Antibody Fv variants against a WXG100 family protein

The binder covered a helical surface rich in polar and charged side chains on its target, a WXG100 family type VII secretion target from Actinomycetota. All structures and outcomes here reflect a computer's prediction of the interface, and none was measured.

Target: MAGQIRITPEDMHAQAGNYRKEADNVNNVIHNMDTLLHTLMGEWEGAASRSYNDRYQQLKPGFIQARDLINEIAAALDKTANTLSDTDNAIANGFRG

Starting Fv: VH: DVQLQESGPSLVKPSQTLSLTCSVTGDSITSNDWSWIRKFPGNRLEYMGFVLSNGNKAYNPSLKSRISITRDTSKNQYYLDLNSVTTEDTATYYCANGFFDYWGQGTLVTVSA VL: DIVLTQSPATLSVTPGNSVSLSCRASQSILTDLHWYQQKSHESPRLLIKYATTLLSGIPSRFSGSGSGTDFTLSINSVETEDFGMYFCQQAFQLPYTFGGGTKLEIK

Backbone model:
């Protein structure tokens, strides 16, 4: 079984960038839902609209946590790439491909 | 690279409509969200409103009855109209994208008689 | 509207020293806080989004921390190019709002 790693530090930085784009996509979903709720609250007054707002505010933290986790993954990829660059011989010798 | 550039009058009289244009290059107007922000004398920033890529809009409630943000996809531009201005509307006006990572240079608009 | 209170209003520092800038929200905004730098005659420049995520191209001496209501922008070993205004901005609830700013100036 081949256990060699074939990803370069540059490829890891590129993947970190791709993860950050996905975190931004999650944030865009949050932003779109905020905008829809803002419009709804301006046109719909009363207990029902306040109830929708409360329910959305209960769900929103889960989306924010997902966005932040994706950015943590991206930061971890950048940190790993930097470590590989700094310790090139030890890890590069394992990446012969 | 995405670039934004504000254009419009630098002086507007009270009670008139302030109209500004943001010209966008390097991205399609329908591929992003676009916003207007202003900075008052004394360094106070105010978020004015935006238009989403899908055309939905949201305005700061303090400006709701006076503000309109529109787009022209054929010119790749979006616009600010602010009605019934007073001297308190004197500010530097910025256009920016929805993530606020691209900003125009800003244009100072003075409202005075 | 969510009020963001930045302190101090002015912070004087000798280059090479480290500083922390505070932003406090009137209610929890979770991690939906952004930090901007604005130098004289320039437009704002986004430094940090989502409280802690450093934008590409921003020097690593900048960092953000906090969640909920208390947020900090830290600059480790301030350089002469760092002087200017710093603003926080919440993106948790419309309308989005900005803090009043902290001026970072040479001591």
């Amino acid at each position: 079984m081949a256990g060699q790693i074939r990803i370069t530090p540059e490829d890891m930085h590129a993947q970190a960038g791709n993860y950050r784009k996905e975190a931004d996509n999650v944030n865009n979903v949050i932003h779109n839902m905020d905008t829809l709720l803002h419009t709804l609250m301006g046109e719909w007054e009363g207990a029902a609209s306040r109830s929708y707002n409360d329910r959305y505010q209960q769900l929103k933290p889960g989306f924010i946590q997902a966005r932040d986790l994706i950015n943590e993954i991206a930061a971890a990829l950048d940190k790993t790439a930097n470590t590989l660059s700094d310790t090139d011989n030890a890890i590069a010798n394992g990446f012969r491909g | 690279d995405v670039q934004l550039q504000e254009s419009g009058p630098s002086l507007v009289k009270p009670s008139q409509t302030l109209s500004l244009t943001c010209s966008v290059t390097g991205d399609s107007i329908t591929s992003n969200d676009w916003s207007w922000i202003r900075k008052f004398p004394g360094n106070r920033l105010e978020y004015m409103g935006f238009v989403l890529s899908n055309g939905n809009k949201a305005y700061n409630p303090s400006l709701k009855s006076r503000i309109s943000i529109t787009r022209d996809t054929s010119k790749n531009q979006y616009y600010l109209d602010l009605n019934s201005v007073t001297t308190e509307d004197t500010a530097t006006y910025y256009c920016a994208n929805g993530f606020f990572d691209y900003w125009g240079q800003g244009t100072l608009v003075t409202v005075s008689a | 509207d969510i009020v963001l209170t930045q302190s101090p209003a002015t912070l004087s520092v000798t280059p090479g020293n480290s500083v922390s800038l505070s932003c406090r929200a009137s209610q929890s905004i979770l991690t939906d806080l952004h930090w901007y730098q604005q130098k004289s005659h320039e437009s704002p420049r986004l430094l940090i989004k989502y409280a802690t995520t450093l934008l590409s191209g921003i020097p690593s001496r900048f960092s953000g921390s906090g969640s909920g209501t208390d947020f900090t922008l830290s600059i480790n070993s301030v350089e002469t190019e760092d002087f200017g205004m710093y603003f926080c901005q919440q993106a948790f609830q419309l309308p989005y709002t900005f803090g009043g700013g902290t001026k970072l100036e040479i001591k």

Numbering is sequential along each chain. Binder residues are marked VH or VL, and unmarked residues belong to the target. Each mutant was made from, and compared with, the best design so far, called the incumbent.

1. VH F50W was predicted to diminish binding. In CDR-H2, VH F50 had rested against target H31 and T35, whereas the mutant could not be placed reliably. The larger indole may not have fitted there.

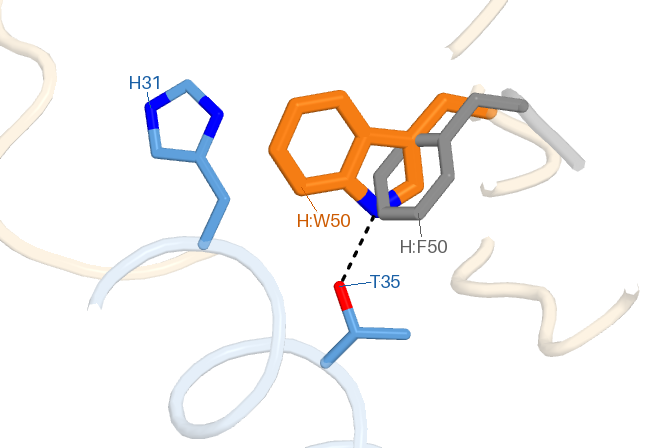
VH F50W beside target H31 and T35, with the old side chain gray, the new one orange and target residues blue. Throughout, dashed lines are the polar contacts of just the one model drawn; the description keeps to bonds found in a majority of the models.

2. VL Y50P: predicted binding deteriorated versus the incumbent. This CDR-L2 tyrosine had hydrogen-bonded to target D24 and lain against N27 and R67. Proline, short and lacking a hydroxyl, kept only R67. VH F99 also shifted from target D24 to H31, and VH L52 lost target N32.

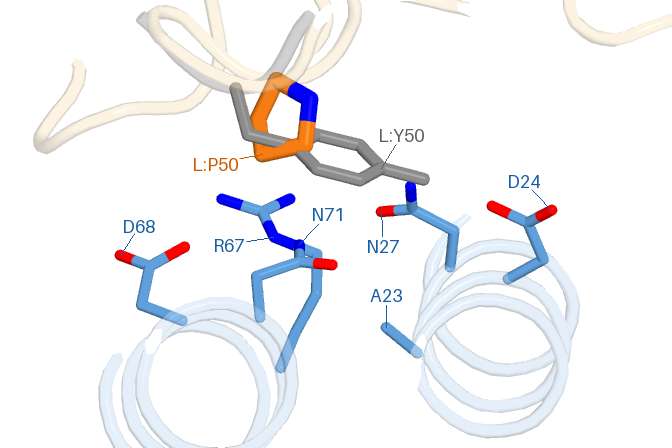
VL Y50P with target D24, N27 and R67.

3. Modeling suggested that, upon VL L94F, the binder lost much affinity. The CDR-L3 leucine had touched target H38, and the mutant had no dependable binding mode. A rigid, bulkier ring may have crowded this spot.

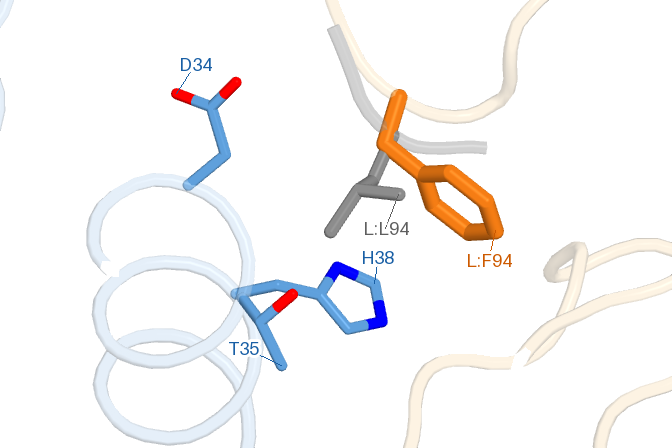
VL L94F with target D34, T35 and H38.

4. The binder bearing VL Y50M and VL Y96Q was predicted to engage the target far less tightly than the incumbent. The changes removed two hydrogen-bonding rings, VL Y50 at target D24 and VL Y96 at target H31. No trustworthy complex emerged, and the two effects could not be separated.

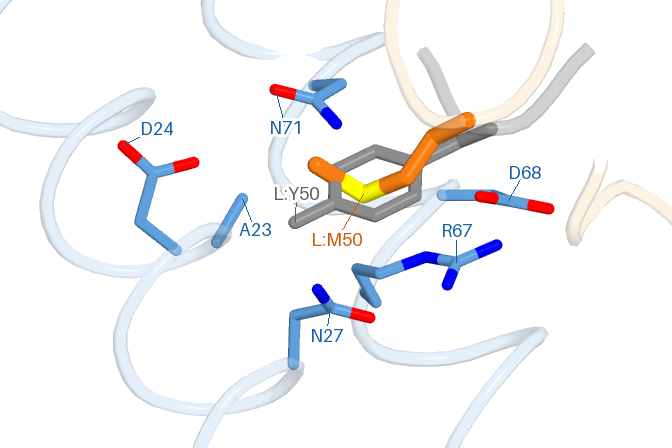
VL Y50M with target D24, N27 and R67.

5. Given VH A58Y, the model expected improved binding. The CDR-H2 alanine had only grazed target T35 and H38. Tyrosine reached far enough to pack on H38, which VL L94 ceased to do. An aromatic ring probably made the better partner for the imidazole. This mutant became the incumbent.

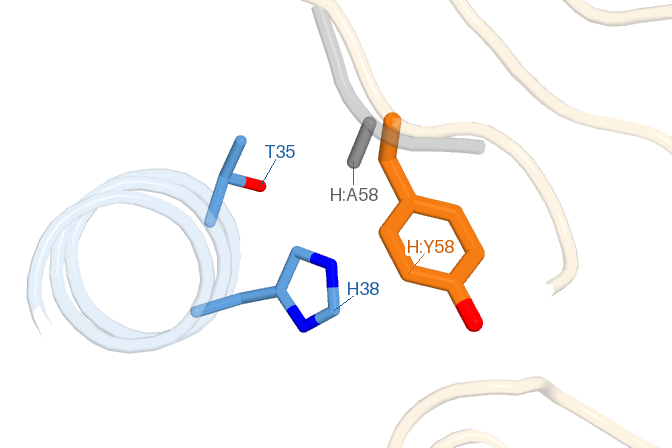
VH A58Y with target T35 and H38.

6. Together, VH N56G, VH Y58A and VL Q93S greatly hindered predicted binding. Alanine gave up the ring contact with target H38, and glycine lost a faint touch on T35 and L36. VL 93 made no lasting contact either way. Losing VH Y58 plausibly contributed, even though VL L94 returned to target H38.

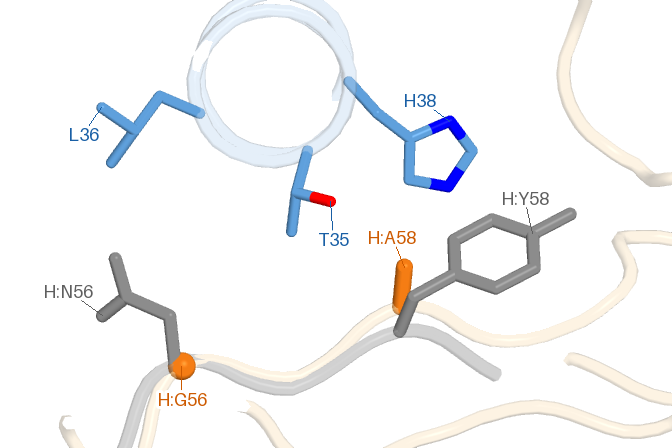
VH Y58A and VH N56G with target T35, L36 and H38.

7. VH L52F and VL D32Q were examined next, and predicted binding was sharply diminished. Phenylalanine kept the leucine's contacts with target N32 and T35. Glutamine touched target I64 but reduced the salt bridge with R67 to a hydrogen bond. VH F99 and VL Y50 also let go of target D24 while gaining contacts at N27. The lost charge pairing was a plausible, unisolated cause.

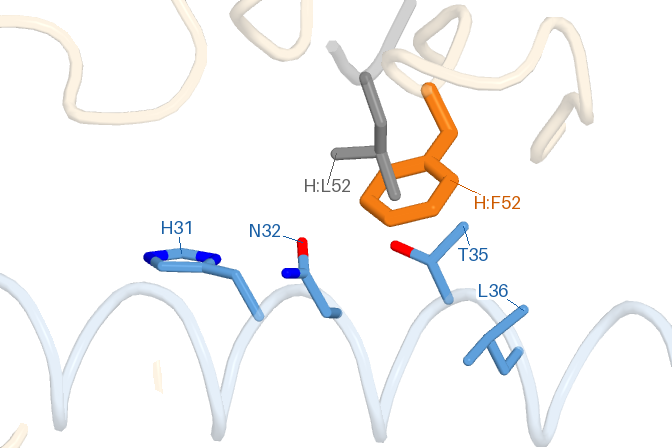
VH L52F with target H31, N32 and T35.

8. VL T53V with VL F92Y: predicted binding improved over the incumbent. Threonine had by then only brushed target N71, whereas valine, similar in shape but nonpolar, packed against it. Tyrosine preserved the phenylalanine's backbone hydrogen bond to target K60 and its packing on K60 and I64. The valine contact may have helped, but neither change was tested alone. Both were carried forward.

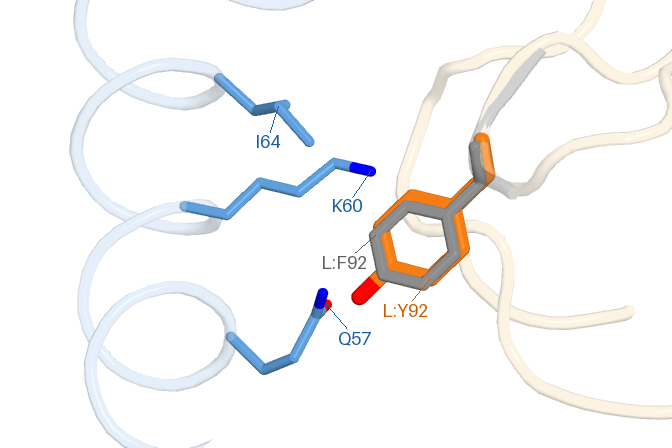
VL F92Y with target Q57, K60 and I64.

9. Upon VL D32W and VL Y50L, modeling suggested a large loss of affinity. Tryptophan could not replace the salt bridge to target R67, nor leucine the hydrogen bond to D24. The mutant's placement was uncertain, but hydrophobic groups probably suited these charged partners poorly.

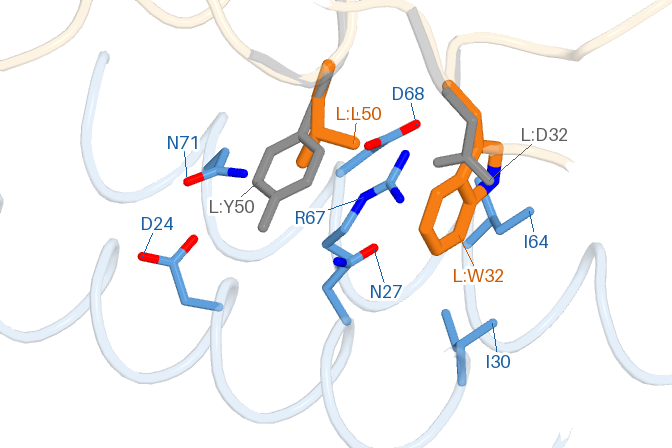
VL D32W and VL Y50L, laid onto the earlier design's pose, with target D24, N27 and R67.

10. The binder bearing VH F50L, VH F99Y and VL Y50W was expected to hold the target less tightly. Leucine scarcely reached target H31 and lost T35. The new CDR-H3 tyrosine left target D24 for N28 and H31, hydrogen-bonding to N28. Tryptophan spread across target A23, D24, N27, R67 and N71, but its hydrogen bond went to N27 instead of D24. Broader contact apparently did not offset the losses.

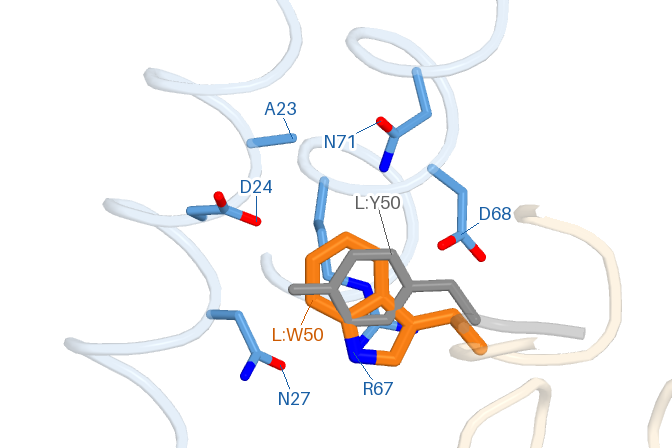
VL Y50W with target A23, D24, N27, R67 and N71.

11. Given VL T31N and VL Y50D, the model expected much weaker binding. The CDR-L1 threonine had hydrogen-bonded to target R67 and D68. No reliable complex was obtained, though an aspartate in place of the tyrosine might have repelled target D24.

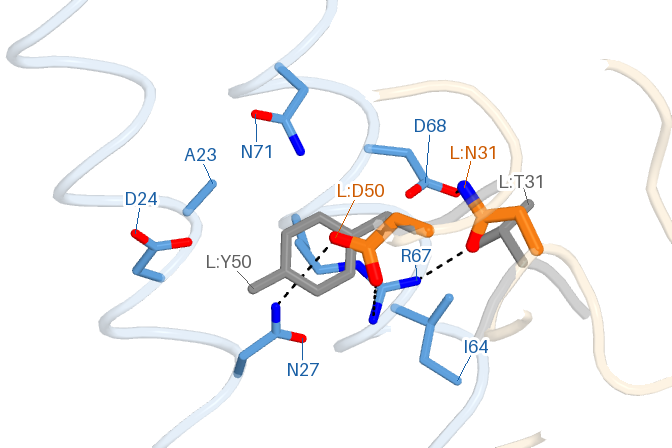
VL Y50D and VL T31N with target D24, R67 and D68.

12. For this binder, VH F50Y, VH N54S and VL Y96Q helped predicted binding. Tyrosine kept the ring against target H31 and T35 and added a hydrogen bond to T35, a plausible but unisolated source of the gain. VH 54 had no stable contact before or after. Glutamine gave up the hydrogen bond and most packing at target H31, so VL Y96 was dispensable here. All three changes entered the incumbent.

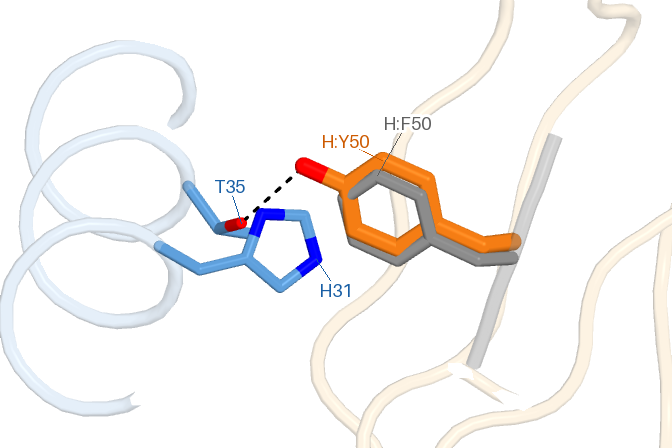
VH F50Y with target H31 and T35.

13. With VH Y50D, VL Y50R and VL V53Y, predicted binding was greatly diminished. Aspartate hydrogen-bonded to target H31 but lost the ring's packing and the bond to T35. Arginine bonded to target N71 rather than D24 and lay against R67, a like charge. The new tyrosine reached target R20 instead of N71, and VL T31 lost its bond to target R67.

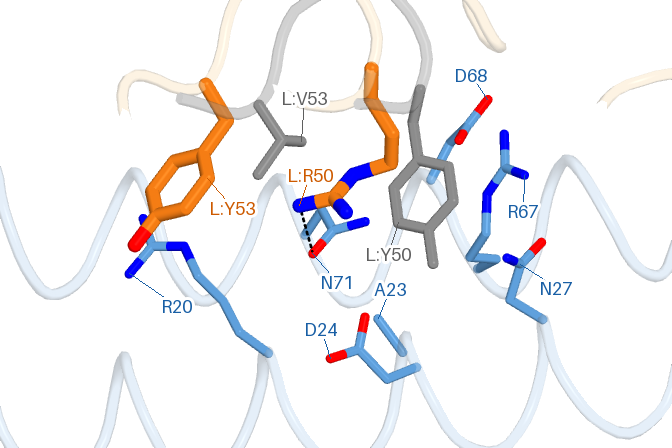
VL Y50R and VL V53Y with target R20, D24, R67 and N71.

14. VH Y50K, VL Y92I and VL L94I: modeled binding deteriorated steeply. Lysine made only glancing contact with target H31 and T35. VL I92 kept the backbone bond to target K60 but lost I64. VL I94 added target H38 to the D34 contact that leucine now made, which apparently could not make up for two missing rings.

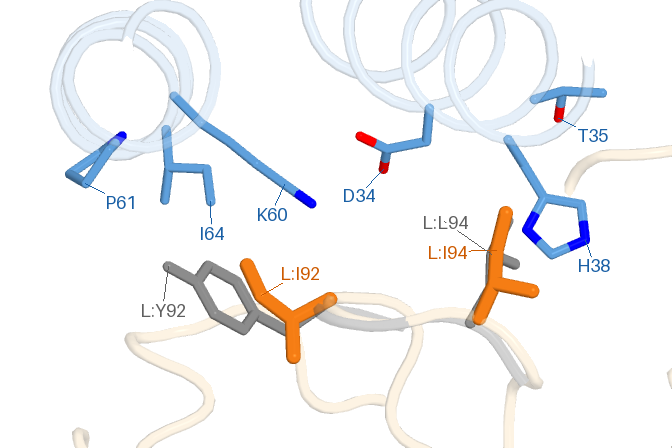
VL Y92I and VL L94I with target D34, H38, K60 and I64.

15. Modeling suggested that, upon VL T31V, VL Y92P and VL L94I, the binder lost much affinity. Valine lacked a hydroxyl for target R67 and D68, and proline removed the ring at K60 and I64 and may have distorted CDR-L3. Without a credible pose, the isoleucine's effect near target D34 remained unknown.

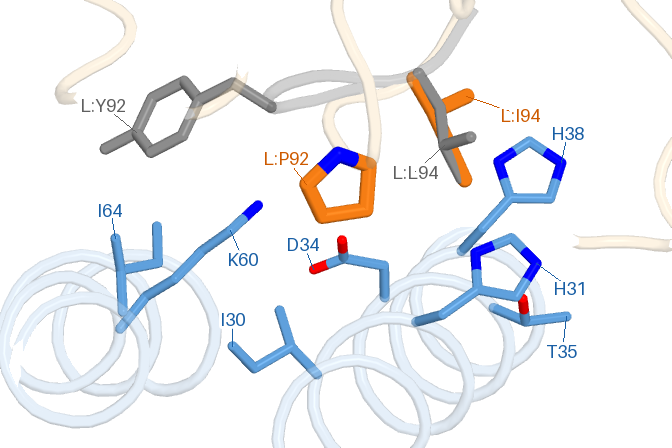
VL Y92P and VL L94I, laid onto the earlier design's pose, with target D34, H38, K60 and I64.

16. The binder bearing VH Y50R and VH F99R was predicted to bind less tightly than the incumbent. VH R50 kept the H31 contact and T35 hydrogen bond on the target but no longer packed on T35. VH R99 added a salt bridge to target D24, already paired with VL K49. The contacts did not clearly explain the decline.

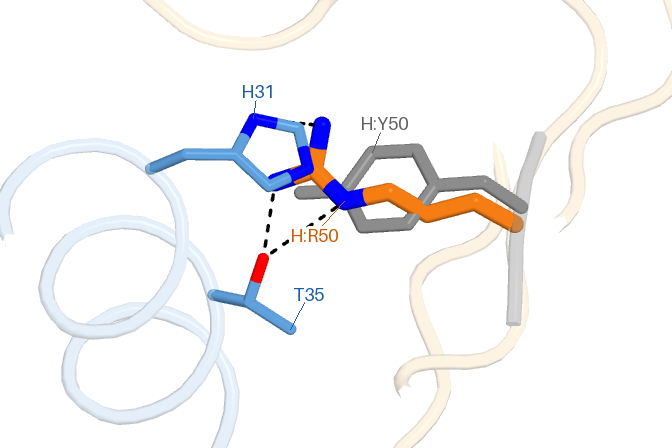
VH Y50R with target H31 and T35.

The best design was mutant 12, predicted to bind far better than the start, with a confidently modeled interface. It carried VH F50Y, N54S and A58Y, and VL T53V, F92Y and Y96Q.

Final Fv: VH: DVQLQESGPSLVKPSQTLSLTCSVTGDSITSNDWSWIRKFPGNRLEYMGYVLSSGNKYYNPSLKSRISITRDTSKNQYYLDLNSVTTEDTATYYCANGFFDYWGQGTLVTVSA VL: DIVLTQSPATLSVTPGNSVSLSCRASQSILTDLHWYQQKSHESPRLLIKYATVLLSGIPSRFSGSGSGTDFTLSINSVETEDFGMYFCQQAYQLPQTFGGGTKLEIK

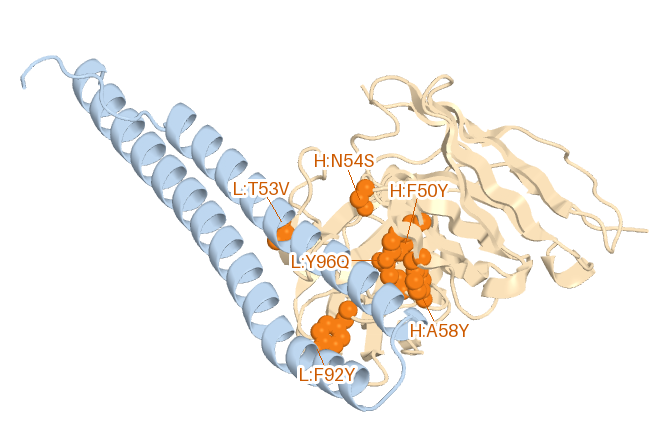
The final complex, with the target pale blue, the binder pale orange and side chains that differ from the start as orange spheres.

The predictions favored tyrosines along the target's helical face: VH Y58 on H38, VH Y50 on H31 and T35, VL Y92 on K60 and I64, and VL Y50 across D24, N27 and R67. They also favored keeping partners for the target's charges, with VL D32 at R67, VL T31 at R67 and D68, and the unvaried VL K49 at D24. Nonpolar side chains completed the interface: VH L52 at N32 and T35, VH F99 at D24, VL L30 at P61 and I64, VL V53 at N71 and VL L94 at D34.

The predictions argued against tryptophan at VH 50, phenylalanine at VL 94 and proline at VL 50, each tested alone. Every other mutant that replaced VL Y50, VL D32 or VL T31, or put a charge at VH 50, also fared worse, although those changes always came in combination.